The target is the type IV secretion protein Rhs from Bacteroidota: MKYLPPIIIFLLLSSANLLAQKKKEVKQHKIKSSYTTVTENGKTINEDKSVFDAKGNEIEKTNYNKEGVLTSVVKFKYNGEGDAVEELEYDAKNSLKEKRVMKYNGLGEKTEELVYDKDDKLLKKHSYTYDGKGLKTERKTVDASGKIISVKKYGYEFK

The starting design is a 93-residue minibinder: SRIRREAERLLYTAQYVLAQVEAGLDDGDDDDDDPISTSEFARRFRRFLRKYGLEERGEPYLEGFRAARNAADRIAVLEEAIEFLEDLIEELQ

The predicted pose of the binder on its target:
């Protein structure tokens, strides 16, 4: 009885007109799901699909390869600020592949990401630092025992 | 002021993300390899708007980020968010 078809938004307008029209449509209709398709040689295939909660957070994303075959489904949980605090990735066979847990500072910058396997065993932890302009400066990765396995540094040049 | 400094921080990051999208280097999703993504900027922007009571003024931009489906969409909403932040920073002078 209750049927909520997906809403497709394809607009070919100037950037100012496109943004104004998208704001009106989003405000009026409370998008609950969306999808992207591509048409080649007369064949239309899905590229991805998204499902949203009432607050507009993406709670599920379905990914397809270029042949239109489902490759993964990712499910998300959020805190009260709208930050994604948990991701569950399932493979094409609907088997859990990976779980990620994320933590944020008061500016909404991700400070930690914990990666677990399908059996809820910690695989690694990423820790992030930021400069005074909000750009990431370092990612440190440790394994389950706390041993440093990599350090990535980010540099920026502005002109 | 604190609000002005945080707005300038957001403006700087928005300009960086816009440049990355224009260069084809941002797919819109948060990624361990990227310095900052469109989605990460949008989350920080929402937190800022809530912190300073600007939710009503900023909601159209947040909806725009959520509705964006490609690079052109992300560019358009980033440009508008940048204009909002520039105007806000000027108001705080």
């Amino acid at each position: 009885m209750k049927y909520l078809p997906p809403i497709i938004i394809f607009l070919l307008l100037s950037s100012a007109n496109l943004l104004a029209q998208k704001k009106k449509e989003v405000k009026q209709h409370k998008i609950k799901s969306s999808y992207t398709t591509v048409t080649e040689n007369g064949k239309t295939i899905n590229e991805d699909k998204s499902v949203f909660d009432a607050k507009g957070n993406e709670i599920e994303k379905t990914n397809y390869n270029k042949e239109g075959v489902l490759t993964s489904v990712v499910k998300f949980k959020y805190n009260g600020e709208g930050d994604a605090v948990e991701e569950l990735e399932y493979d094409a066979k609907n088997s859990l592949k990976e779980k990620r847990v994320m933590k944020y500072n008061g500016l909404g910058e991700k400070t930690e990401e914990l990666v677990y396997d399908k059996d809820d065993k910690l695989l690694k932890k990423h820790s992030y630092t930021y400069d005074g302009k909000g750009l990431k400066t370092e990612r440190k990765t440790v394994d389950a025992s706390g041993k440093i396995i990599s350090v990535k540094k980010y540099g920026y040049e502005f002109k | 002021s604190r609000i002005r400094r945080e707005a300038e921080r957001l403006l700087y990051t928005a300009q960086y993300v816009l440049a990355q999208v224009e260069a084809g280097l941002d797919d819109g999703d948060d990624d361990d390899d990227d310095p900052i993504s469109t989605s990460e900027f949008a989350r920080r922007f929402r937190r800022f708007l809530r912190k300073y009571g600007l939710e009503e003024r900023g909601e159209p931009y947040l909806e725009g980020f959520r509705a964006a489906r490609n690079a052109a969409d992300r560019i358009a909403v980033l440009e508008e968010a940048i204009e909002f932040l520039e105007d806000l920073i000027e108001e705080l002078q």

Every structure and outcome here is a computational prediction, and none comes from an assay.

The binder's first helix lies against the target's G132–L135 loop and nearby Y156 and F158. An acidic binder loop meets target R139 and K152, and the second helix reaches the target loops around D83 and E109. Each step mutates the template, meaning the best design so far.

Binder Y16, in the first helix, rests against target L135, Y156 and F158. Does Y16F make a better or a worse binder? Neither: the prediction is comparable, and the template stays. The pose shifts, but phenylalanine keeps the same partners, suggesting that the hydroxyl adds little.

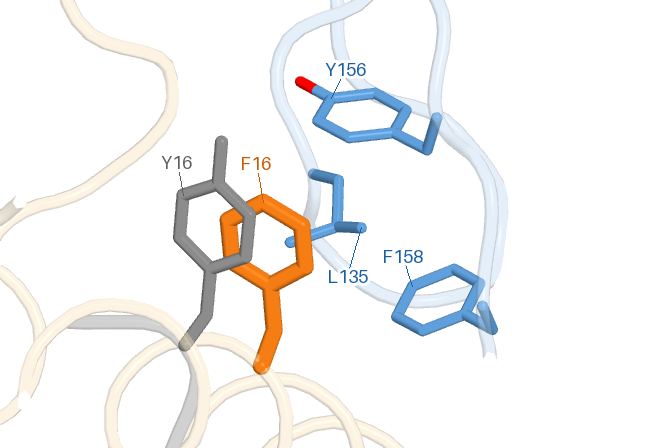
Y16F beside target L135, Y156 and F158, with the old side chain gray, the new one orange and target residues blue. Here and below, any dashes link polar atoms that lie close in one sampled model; the description keeps to bonds found in a majority of the models.

In the second helix, binder R47 forms a salt bridge with target D83, touches E81 and G108, and hydrogen-bonds to the G106 backbone. Does R47H weaken binding? No, predicted binding is stronger, and H47 enters the template. Histidine hydrogen-bonds to D83 and nestles against E81, D83, L107 and G108, so a compact polar ring may fit these loops better.

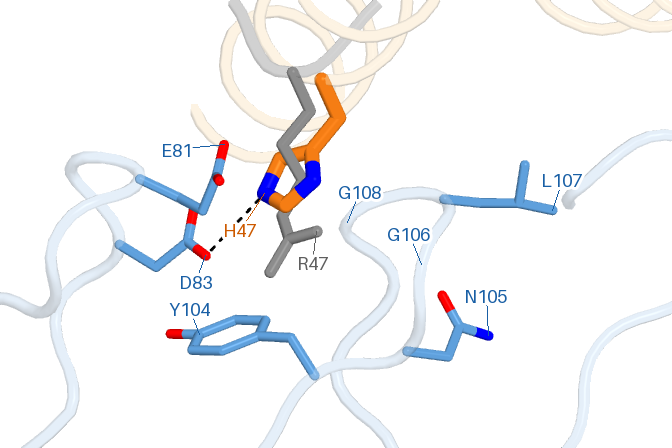
R47H among target E81, D83, L107 and G108.

Binder G28 sits in a loop, without lasting target contact. If G28S were the only change, would binding remain the same? No, it is predicted to decrease, so glycine stays. Serine finds no partner either; the loop may need backbone angles that glycine adopts more easily.

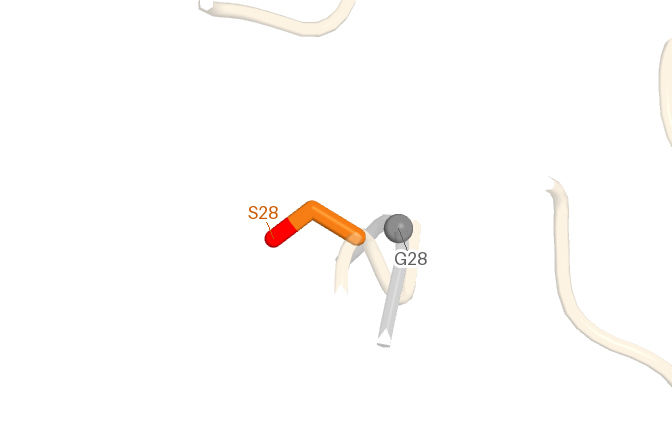
G28S, with the old binder laid onto the new pose and no target residue close enough to draw.

Binder R43, in the second helix, touches target D83 and Y104 and hydrogen-bonds to the G108 backbone, while binder H47 bonds to D83. Do R43Y and H47L together improve or worsen the binder? It is predicted to be far worse, and both are dropped. No reliable pose emerges. Losing polar partners for D83 is a plausible cause, though neither mutation can be blamed alone.

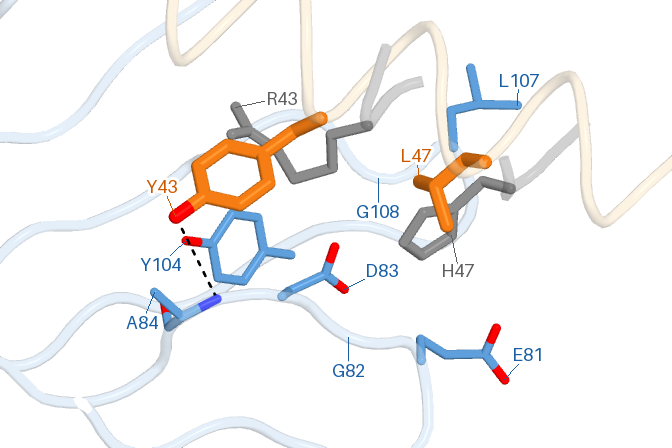
R43Y and H47L near target E81, D83, Y104 and G108.

Binder E8, in the first helix, makes no persistent contact with the target. Does E8L make a weaker binder? No, a stronger one by prediction, and L8 is carried forward. Leucine also stays off the target, although binder R9 regains a hydrogen bond to the target's G132 backbone. The benefit may be indirect, perhaps through a steadier helix.

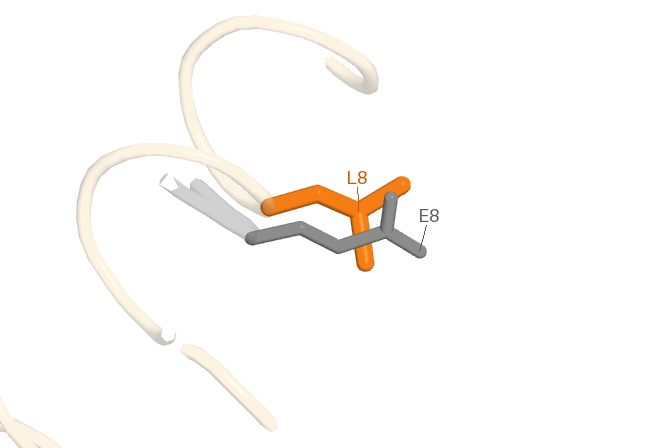
E8L, with no target residue close enough to draw.

Binder R44, in the second helix, pairs with target E109, leans on Y130 and hydrogen-bonds to the G134 backbone. Would binding hold steady with R44L alone? No, computed binding falls sharply, and R44 stays. Leucine touches target G108 and E109 but can make neither polar interaction, which probably explains the loss.

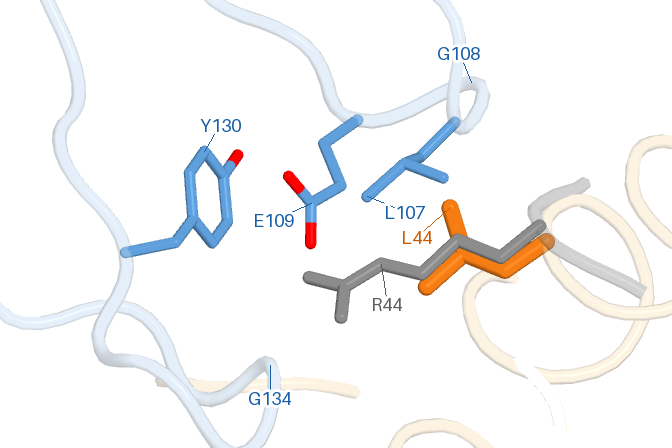
R44L beside target G108, E109, Y130 and G134.

Binder T13, in the first helix, touches target G134, while I36 in the binder's loop only grazes G134 and L135. Is the binder better or worse with T13S and I36V? It is predicted to be better, and both join the template. S13 hydrogen-bonds to the target's K133 backbone, V36 settles against L135, and binder P35 gains a backbone hydrogen bond with target K136. Smaller side chains may allow closer seating, but their contributions cannot be separated.

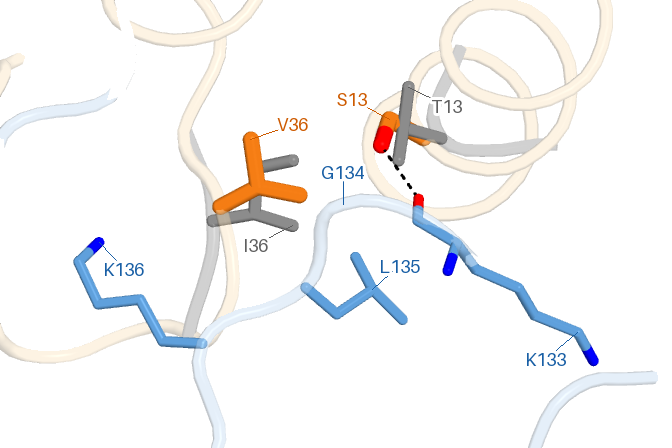
T13S and I36V along target K133, G134, L135 and K136.

Binder loop residues L25 and G28 have no regular target partners. Do L25N and G28S weaken binding? Yes, modelled binding is weaker, and neither is kept. The new residues do not engage the target, so direct contacts offer no explanation. G28S is unfavorable alone in an earlier step, leaving the effect of L25N uncertain.

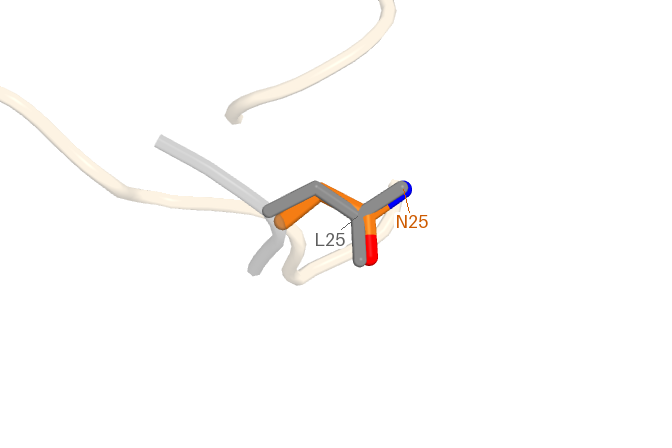
L25N, with no target residue near enough to show.

Binder V77 lies in the fourth helix, outside the interface. With V77A as the only difference, would binding stay the same? No, it is predicted to drop steeply, so valine remains. Alanine makes no target contact either, yet binder D32, P35 and R44 each lose an interaction. The smaller side chain may loosen the fold that positions them.

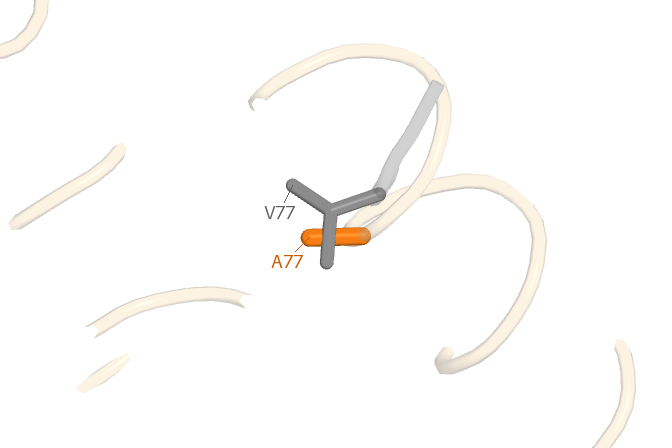
V77A, with no target residue within drawing range.

Binder R50, in the second helix, lies against target E81 and forms a salt bridge with it. Does R50K help or hurt? Neither: predicted binding is comparable, and the template keeps arginine. Lysine preserves both interactions, suggesting that either positive side chain serves.

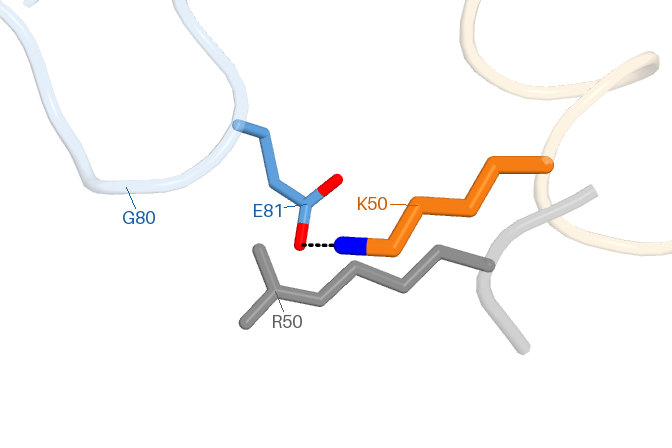
R50K beside target G80 and E81.

Binder Y12, in the first helix, rests on target K133, and binder R43 contacts D83, Y104 and G108. Do Y12E and R43S make a weaker binder? Yes, a far weaker one in the prediction, and both are discarded. E12 forms a salt bridge with K133, and S43 hydrogen-bonds to D83 and the G108 backbone. These bonds apparently cannot replace the larger side chains' packing, though either mutation could be responsible.

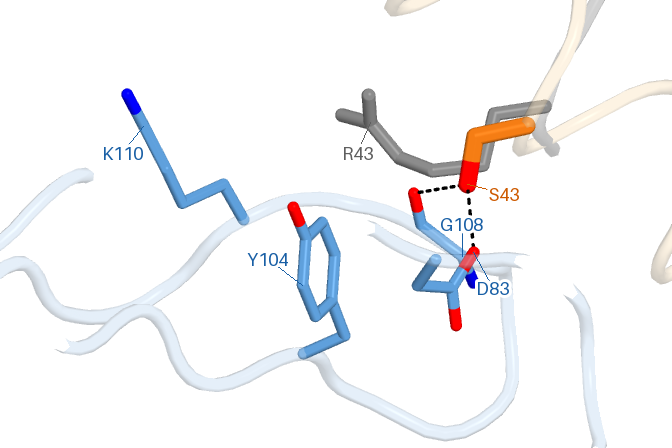
R43S among target D83, Y104, G108 and K110.

Binder loop residue D32 forms salt bridges with target K110 and R139 and hydrogen-bonds to Y128, but sits near the like-charged E113. Would D32N leave binding unchanged? No, it is expected to decrease, and D32 stays. Asparagine hydrogen-bonds to K110, E113 and Y128 but gives up the salt bridges. Attraction to the basic residues seems to outweigh repulsion from E113.

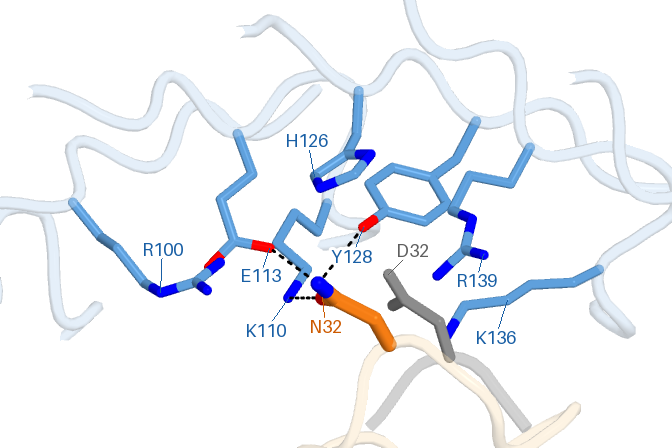
D32N among target K110, E113, Y128 and R139.

In that same loop, binder D32 holds the basic patch while V36 touches target L135. Do D32L and V36D give a better or a worse binder? A far worse one is predicted, so the template stands. The binder takes a different pose, in which neither new residue keeps a target contact. Either mismatch could contribute: a hydrocarbon facing charges, or a charge facing leucine.

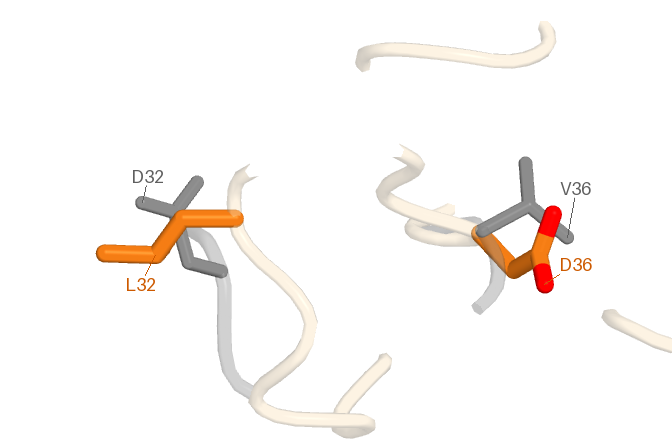
D32L and V36D, with the old binder laid onto the new pose and no target residue close enough to draw.

Binder E40, in the second helix, forms a salt bridge with target K136. Does E40I weaken binding? Yes, predicted binding is much weaker, and E40 is retained. The pose is too uncertain to read contacts from, but losing the charge pair is a reasonable explanation.

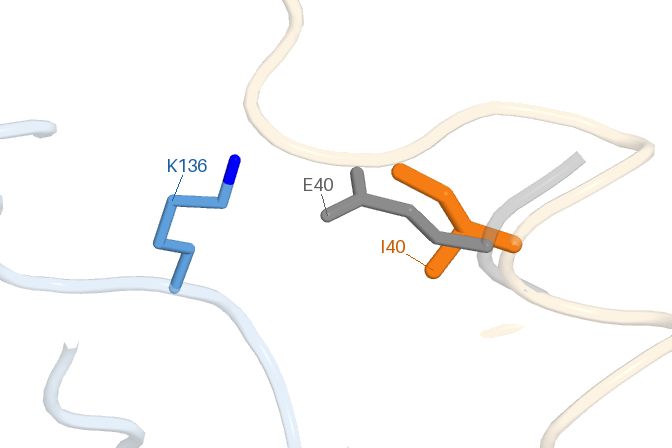
E40I near target K136.

Binder R43 still lies against target D83 and Y104 and bonds to the G108 backbone. If R43H were the sole change, would binding remain the same? No, computed binding decreases greatly, and arginine stays. Histidine touches D83 and Y104 and hydrogen-bonds to D83, but the G108 bond disappears, as does binder R46's salt bridge with D83. Arginine's reach and charge may organize this patch.

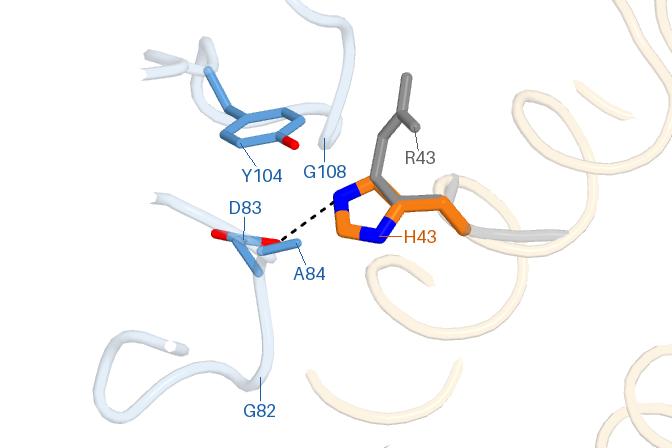
R43H near target D83, Y104 and G108, with the old binder laid onto the new pose.

The best design carries E8L, T13S, I36V and R47H, and is predicted to bind far better than the start: SRIRREALRLLYSAQYVLAQVEAGLDDGDDDDDDPVSTSEFARRFRHFLRKYGLEERGEPYLEGFRAARNAADRIAVLEEAIEFLEDLIEELQ

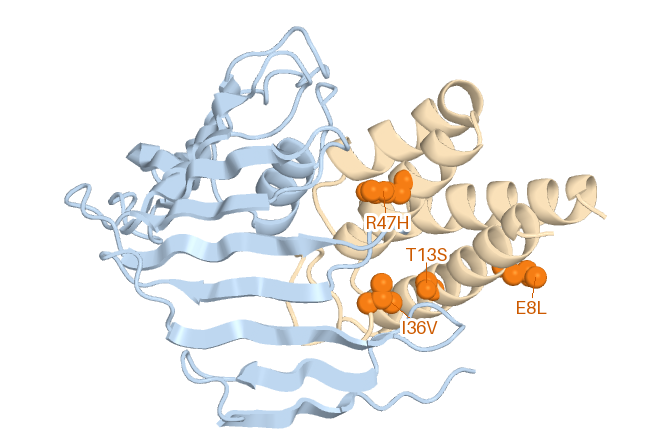
The final complex, with the target pale blue, the binder pale orange and side chains that differ from the start as orange spheres.

The predictions favor a binder that matches this target's charges while fitting closely against its loops. In the binder's second helix, that means arginine at 43 and 44 to reach the backbone of target G108 and G134, histidine at 47 beside D83, an acid at 40 for K136, and arginine or lysine at 50 for E81. The binder's loop does best with aspartate at 32 for target K110 and R139. Valine at 36, against target L135, is favored together with serine at 13. In the first helix, binder R9 pairs with target E109, Y12 rests on K133, and either tyrosine or phenylalanine at 16 covers L135, Y156 and F158.

The predictions disfavor hydrophobic replacements at binder positions 40 and 44, a neutral residue at 32, and histidine at 43, however well it suits 47. Outside the interface, they favor leucine at 8, keeping glycine at 28, and not trimming valine 77 to alanine.